Recognizing a helical surface on a MarR regulator

A shallow protein surface that mixes small hydrophobic side chains with polar and charged ones poses a double problem. A binder must cover the hydrocarbon closely while supplying partners for the polar groups it takes away from water. Here the surface belongs to the transcriptional regulator MarR from Alphaproteobacteria, and the binder is a helical miniprotein of 80 residues. All structures and binding outcomes below come from computation, with no experimental measurement behind them.

Target sequence: MVEELKKSSRRAGTTGVRKSRYILEEQIGFVLRQVTQRHVVIFGSLMPSGITPTQFSVVNMLDRLGHCSQNQLGRLVSMDAATVKGVIDRLSAKGITQTEQDQNDARQLLVSLTAEGRVLAAECQKAAIKISDETLAPLTTAERKRLLTLLKKVA

Starting binder: SRLRELFFKQLGKMEARVLEELRRRLDPEEYELYARAAREIFAQIGELYEASGGVNDAVARFLLMDDDEVIDLISRLARQ

Predicted complex (target, then binder):
């Protein structure tokens, strides 16, 4: 299996740096990948209960909204329908979310947090603050605000 | 470095959770087989991190797996 992970990475086209006028370290895609890789390590080390970033996005959004249709939730957290369904199914199996039929639209399922899910959401939100502080630790407060503004503009 | 310390801390926590869950699911004889496979997989990820000089795409992909996905991986390897 570790070899399958390595092969998948190589099939994604990782190639050696070419020297000419193209400097990889100055390219936005490479820099974003490095920042994302840093964030992944920090997230996992500080987040409770082995919660993944996609799971946290769902848990946090449900905590904000109270309840949400599965399709709307996918749009709000930028996940396609199959991905968000998989995340919700796994969270439901662990007793973190619950699903009920929408009284106003029988074709929709409404997802919400359980009592245990709300406790977990609070713990994760505290951890998320620390994760952000650690990820951005090399930056001053002014630099952090500027960085977030610029990234949102490009997003 | 700081990031290296956090990486190995995270890897250790992942391994501990996975081993605890395997112990819960399996009888003692089956547990020993799966635990050996688990320890080997986690050791290989640590070696890949060191050999790569940090987090690469394969290491990052592993870190993003939830415990059930990691256990499924271990189960396939233990049965080979």
């Amino acid at each position: 299996m570790v070899e399958e992970l390595k092969k998948s990475s190589r099939r994604a086209g990782t190639t050696g740096v070419r020297k000419s006028r193209y400097i990889l370290e100055e390219q936005i895609g490479f820099v974003l990948r490095q920042v994302t890789q840093r964030h992944v390590v920090i997230f996992g080390s500080l987040m409770p209960s082995g919660i993944t970033p996609t799971q946290f996005s769902v848990v946090n959004m449900l905590d904000r909204l109270g309840h949400c249709s599965q399709n709307q939730l996918g749009r709000l957290v930028s996940m396609d329908a199959a991905t968000v369904k998989g995340v919700i199914d796994r969270l439901s199996a662990k007793g973190i979310t619950q699903t009920e039929q929408d009284q106003n639209d029988a074709r929709q399922l409404l997802v919400s947090l359980t009592a245990e899910g709300r406790v977990l959401a609070a713990e994760c939100q505290k951890a998320a603050i620390k994760i952000s502080d650690e990820t951005l630790a090399p930056l001053t407060t002014a630099e952090r605000k500027r960085l977030l503004t610029l990234l949102k503009k490009v997003a | 470095s700081r990031l290296r310390e956090l990486f190995f801390k995270q890897l250790g926590k992942m391994e501990a959770r996975v081993l605890e869950e395997l112990r819960r699911r399996l009888d003692p004889e089956e547990y020993e087989l799966y635990a050996r496979a688990a320890r080997e997989i986690f050791a290989q990820i640590g070696e890949l991190y060191e050999a790569s000089g940090g987090v690469n795409d394969a290491v990052a992909r592993f870190l993003l797996m939830d415990d059930d996905e990691v256990i499924d991986l271990i189960s396939r390897l233990a049965r080979q």

At the outset, the binder's first helix lies along target residues R38 to S45, while its third helix meets target Q37, V40, V41 and P53. Each step mutates the parent sequence, meaning the best design so far, and is compared with it. Mutations always refer to the binder, and target residues are labelled as such.

Step 1. I45A/L64Y shortens a helix 2 residue that grazes target V2 and L5, and replaces a helix 3 leucine resting against target V40 and P53. The variant ranks worse and is dropped. No reliable binding geometry emerges. Alanine may leave a cavity, or tyrosine may be too bulky, but the pair does not separate these possibilities.

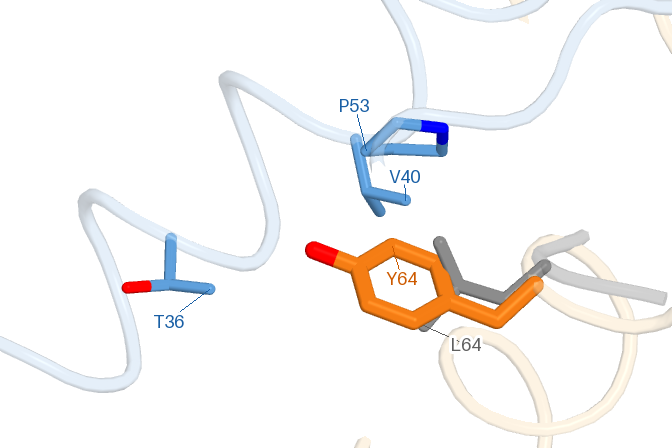
L64Y near target T36, V40 and P53, with the old side chain in gray, the new one in orange and target residues in blue. Throughout, dashed lines are the polar contacts of just the one model drawn; a bond that most other predictions lack is treated as absent in the text.

Step 2. V55S/L73Q alters a loop valine that lies against target Q37 and V41, and a helix 4 leucine that touches target M1. Binding is predicted to be weaker, so the parent stays. The binder cannot be placed with confidence. Both mutations trade hydrocarbon for polar groups, which could cost hydrophobic contact or loosen the binder's own fold.

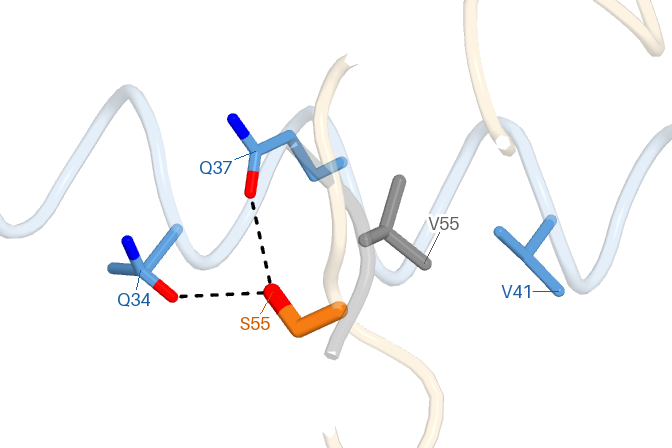
V55S with target Q34, Q37 and V41.

Step 3. L3E/V55N changes the helix 1 leucine nestled among target R38, V41 and I42, along with the loop valine beside target Q37 and V41. The pair is predicted to destabilize the complex and is discarded. Its placement is uncertain. Although glutamate might pair with the arginine, burying a charge against valine and isoleucine is probably costly, and the asparagine may also contribute.

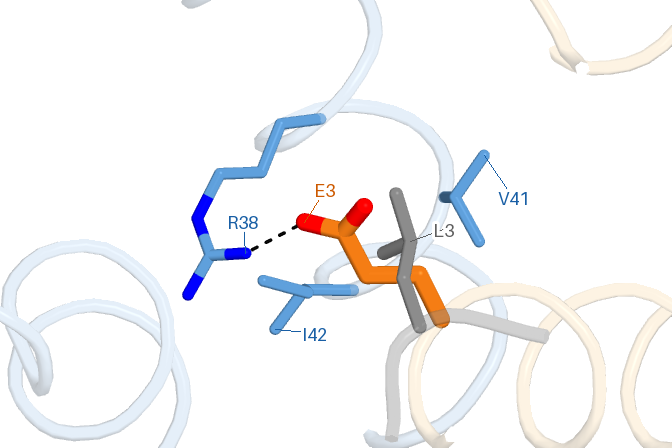
L3E with target R38, V41 and I42.

Step 4. R2F/R61M removes two arginines: R2 in helix 1 forms a salt bridge with target E134, and R61 in helix 3 leans on target L5. This design ranks worse and is set aside. F2 only skims target R38 and E134, and M61 finds no lasting partner. The V55 backbone gains a hydrogen bond to target Q37, but L3 and F7 lose target V41, and L6 loses target E134. Losing the salt bridge may unseat the start of helix 1, although R2F is not tested alone.

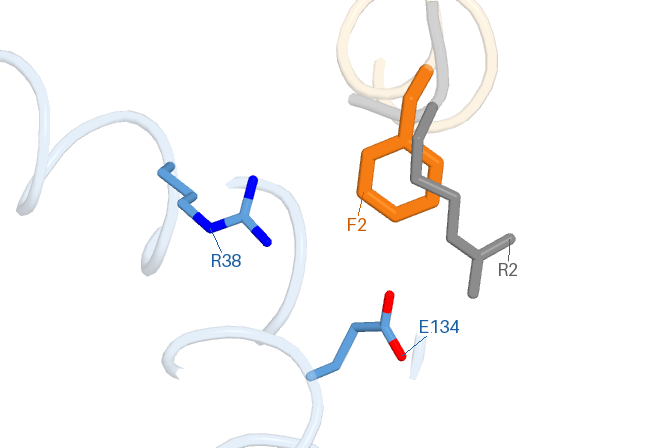
R2F with target R38 and E134.

Step 5. L64F, on its own, puts an aromatic ring where leucine meets target V40 and P53. The variant is predicted to bind far more weakly and is rejected. No dependable model of the complex results. Since phenylalanine is also hydrophobic, shape is the likely problem: a rigid, flat ring may not fit where a branched chain does. The same could apply to tyrosine in step 1.

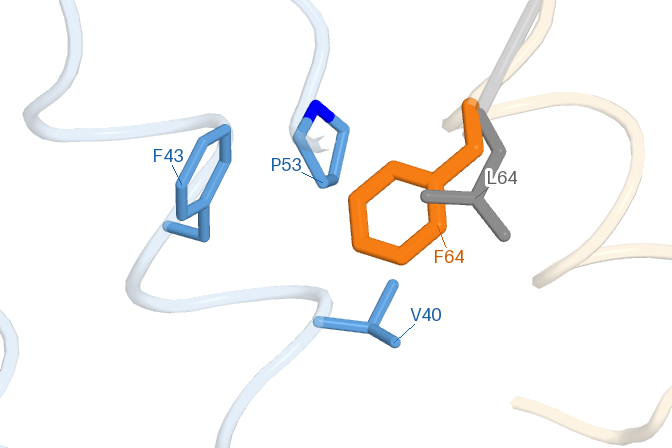
L64F with target V40, F43 and P53.

Step 6. V55Y enlarges the loop residue that contacts target Q37 and V41. The ranking is essentially unchanged, and valine is retained. Tyrosine lies along target R33, Q34 and Q37 and forms a hydrogen bond with that arginine, while the binder's N56 backbone bonds to target Q37. These exposed interactions compete with water and may only offset the lost contact with target V41.

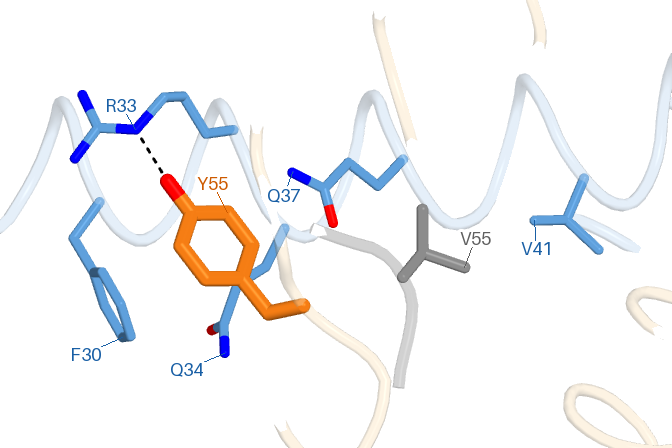
V55Y with target F30, R33, Q34, Q37 and V41.

Step 7. L48Q replaces a helix 2 leucine that touches target K6. Predicted binding stays about the same, and the mutation is not kept. Glutamine makes no persistent contact with the target, suggesting that the original contact near the target's N-terminus contributes little.

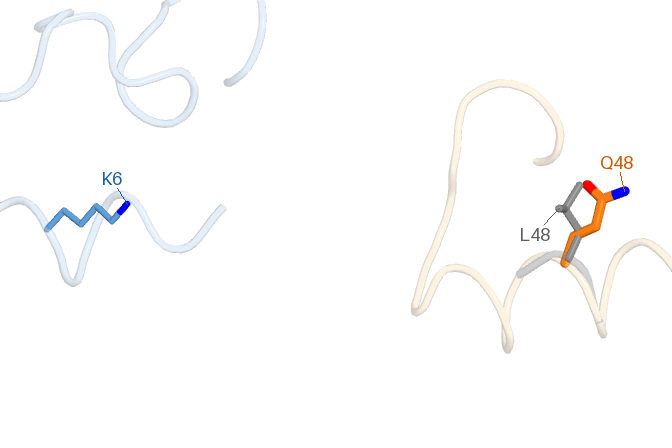
L48Q with target K6.

Step 8. R17T/L73M changes a helix 1 arginine that brushes target loop residues S49 and G50, and the leucine next to target M1. The combination ranks worse, leaving the parent in place. Yet T17 forms a hydrogen bond with target S49, M73 still touches target M1, and binder K13 gains bonds to the backbone of target G44 and M47. The contacts do not explain the decline.

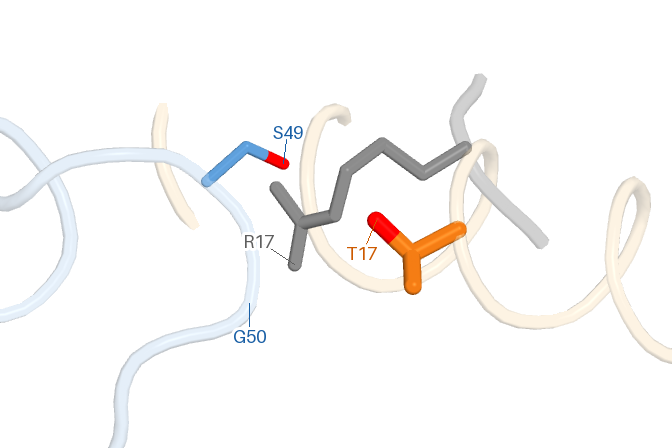
R17T with target S49 and G50.

Step 9. Q10H substitutes the helix 1 glutamine lying over target G44 and S45. The mutation is predicted to stabilize the complex and enters the parent sequence. Histidine keeps both contacts and adds a hydrogen bond to the backbone of target G44. Glycine leaves the target's main chain accessible, which plausibly suits a compact ring that can both lie close and donate a hydrogen bond.

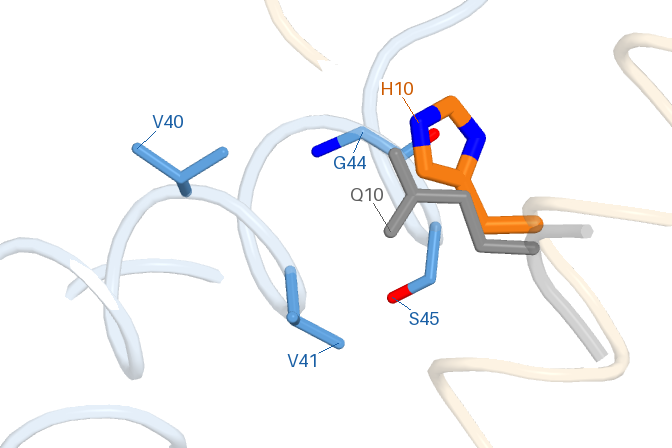
Q10H with target V40, V41, G44 and S45.

Step 10. K9W/K13E/V55E replaces two helix 1 lysines and the loop valine. K9 has no regular target partner, K13 just reaches target S45, and V55 sits against target Q37 and V41. The variant is predicted to bind more weakly and goes no further. W9 contacts target S45, E13 is disengaged, E55 rests on target Q34, and binder A60 meets target Q37. The new contacts may not repay those surrendered, and the large shift toward negative charge could also matter.

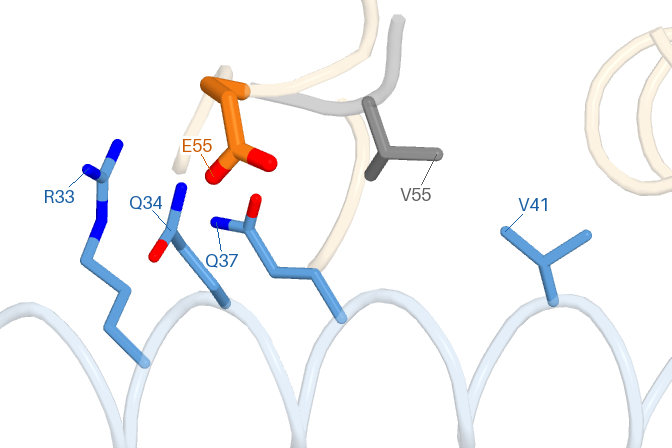
V55E with target R33, Q34, Q37 and V41.

Step 11. K9D reverses the charge of a lysine that makes no consistent target contact. The design ranks about level with the parent, which remains unchanged. Aspartate only grazes target S45, apparently too loosely to matter in this setting.

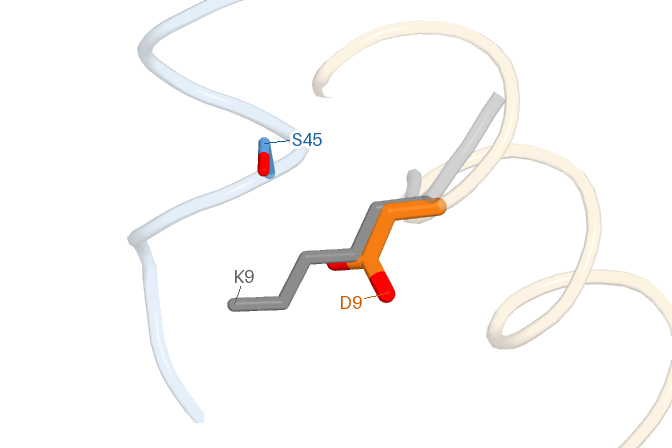
K9D with target S45.

Step 12. A60T/L63Q/D68E acts on helices 3 and 4. A60 lightly touches target Q37 and V40, L63 covers target V40 and V41, and D68 is at the edge of contact with target R90. The trio ranks better, and all three mutations are carried forward. T60 sits against target Q37 and V40 and forms a hydrogen bond with the glutamine. Q63 retains target V40, while E68 has no stable partner. Meanwhile H10 loses its backbone hydrogen bond, and V55 draws away from target Q37 and V41. Threonine's methyl and hydroxyl groups seem well matched to a valine beside a glutamine, but the gain cannot be assigned to one mutation.

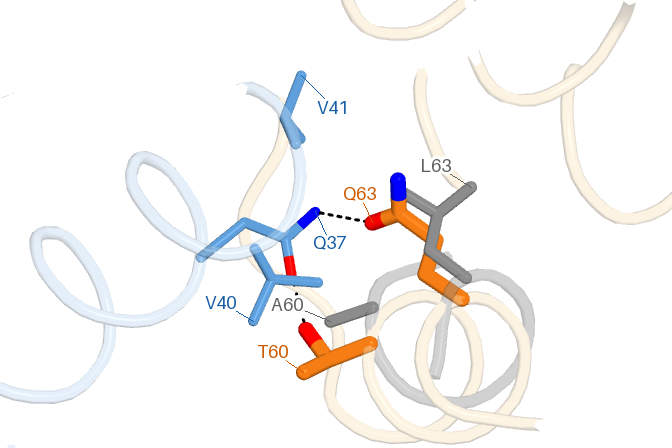
L63Q and A60T with target Q37, V40 and V41.

Step 13. F7V/H10F/K13L reworks the binding face of helix 1. In the parent, F7 contacts target V41, H10 covers target G44 and S45, and K13 donates a hydrogen bond to the backbone of target S45. The set is predicted to destabilize the complex greatly and is abandoned. V7 still meets target V41, but F10 keeps only target G44, and L13 scarcely reaches target S45. L3 loses target I42, L6 shifts from target S45 and E134 to V41, and D66 gains a hydrogen bond to target Q55. The helix appears to slip when its aromatic anchor shrinks and its polar groups disappear together.

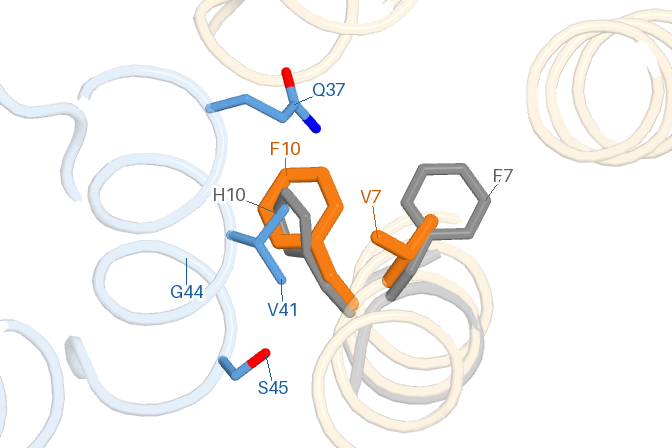
H10F and F7V with target Q37, V41, G44 and S45, the old binder overlaid on the new pose.

Step 14. L3W/Y49F/V59H enlarges the leucine among target R38, V41 and I42, and changes residues in helices 2 and 3 that have no sustained target contact. The result ranks far worse and is not adopted. A credible bound arrangement is no longer found. Tryptophan may overcrowd the leucine's site, although the other mutations could disturb the binder's fold.

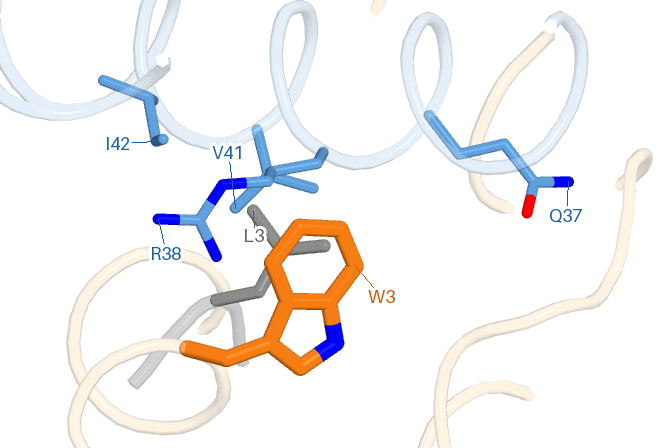
L3W with target Q37, R38, V41 and I42.

Step 15. V55H returns to the loop valine, which now only brushes target F30, R33 and Q34. Predicted stability hardly moves, so valine stays. Histidine contacts target Q34 and forms a hydrogen bond with target Q37, while T60 loses its own bond to that glutamine. One partner seems simply to replace another.

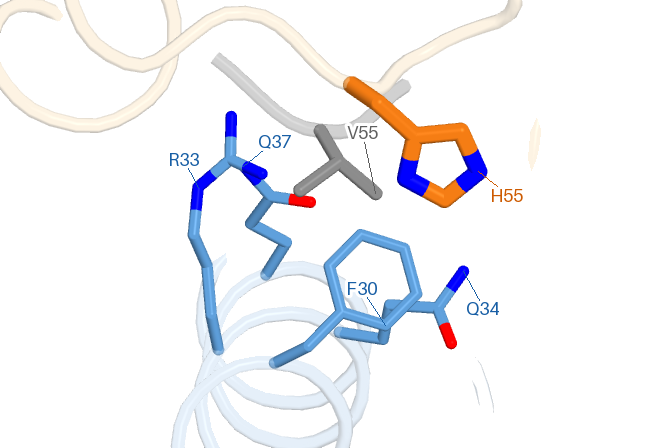
V55H with target F30, R33, Q34 and Q37.

Step 16. K9D/L33R changes a lysine now marginally in contact with target S45 and L46, and a helix 2 leucine with no steady hold on the target. This variant is predicted to bind more tightly and becomes the parent sequence. D9 forms a hydrogen bond with target S45, a natural pairing of carboxylate and hydroxyl, while the binder's R33 stays out of the interface. Because K9D alone was neutral in step 11, the gain may depend on the mutations from step 12, on an indirect effect of L33R, or on both.

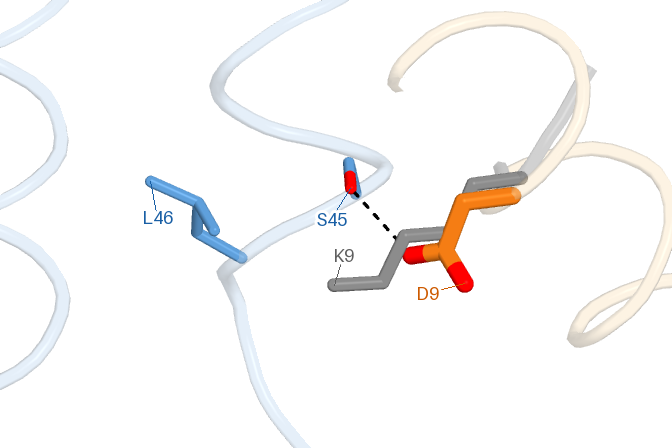
K9D with target S45 and L46.

Step 17. V55H is applied to the updated parent, whose valine lightly touches target R33, Q34 and Q37. The two designs rank about equally, and the mutation is left out. Histidine again meets target Q34 and takes over the hydrogen bond to target Q37 from T60, supporting the idea that the two compete.

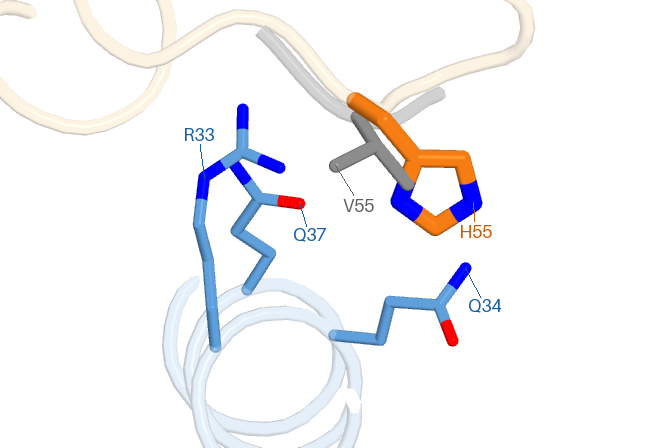
V55H with target R33, Q34 and Q37.

Step 18. L6Q/M65Q/D66N changes the helix 1 leucine against target S45 and E134, a loop methionine grazing target T52, and the loop aspartate that forms a salt bridge with target R90. Much weaker binding is predicted, and the parent stands. The model settles on no trustworthy complex. Hydrophobic contact and a charge pair are probably lost at opposite ends of the site, with their separate costs unknown.

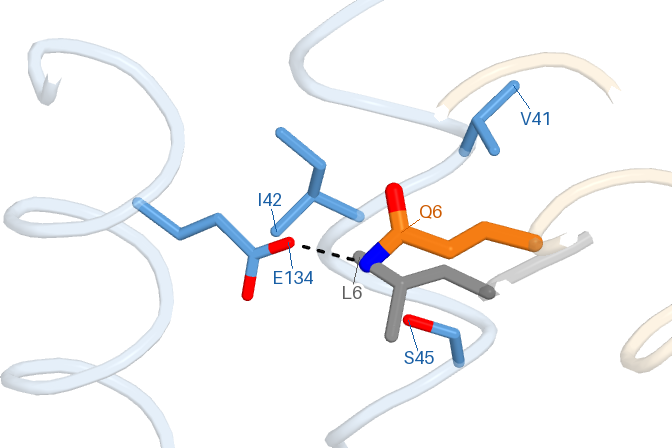
L6Q with target V41, I42, S45 and E134.

The best design overall comes from step 16 and carries K9D/Q10H/L33R/A60T/L63Q/D68E. It ranks far better than the starting binder, and its interface is predicted with confidence.

Final binder: SRLRELFFDHLGKMEARVLEELRRRLDPEEYERYARAAREIFAQIGELYEASGGVNDAVTRFQLMDDEEVIDLISRLARQ

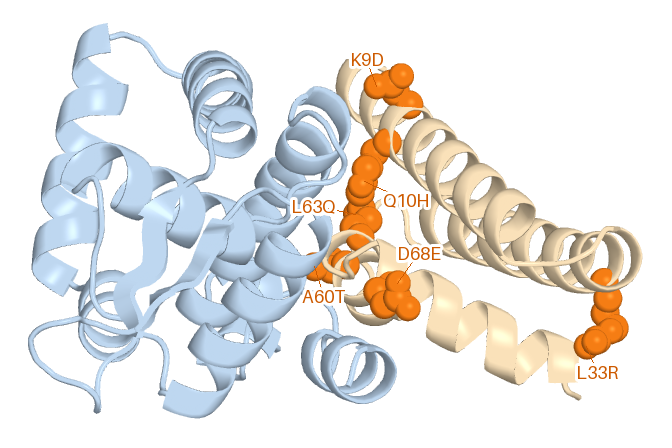
The final complex, with the target in pale blue, the binder in pale orange and side chains that differ from the start as orange spheres.

For this target, the predictions favor a closely fitted hydrophobic center. Binder L3 lies against target R38, V41 and I42, F7 against target V41, L6 against target S45 and E134, and L64 against target V40 and P53. The clearest warning is against an aromatic ring at position 64. Variants that replace L3, L6 or F7 also fare poorly, though always with other mutations present.

Around that center, the predictions favor polar side chains that can also lie close to the surface. Histidine at position 10, over target G44 and S45, is the only mutation to improve the ranking alone. D9 and K13 form hydrogen bonds with target S45, T60 bonds to target Q37 while touching target V40, and Q63 covers target V40 and V41 in the final model. At the rim, complementary charges appear worth keeping: binder R2 pairs with target E134, binder D57 with target R33, and binder D66 with target R90.

Positions 48 and 55 tolerate the single mutations tried without any predicted gain. An added hydrogen bond is therefore no assurance of improvement, especially when it displaces an existing one or comes at the expense of a well-fitted hydrophobic contact.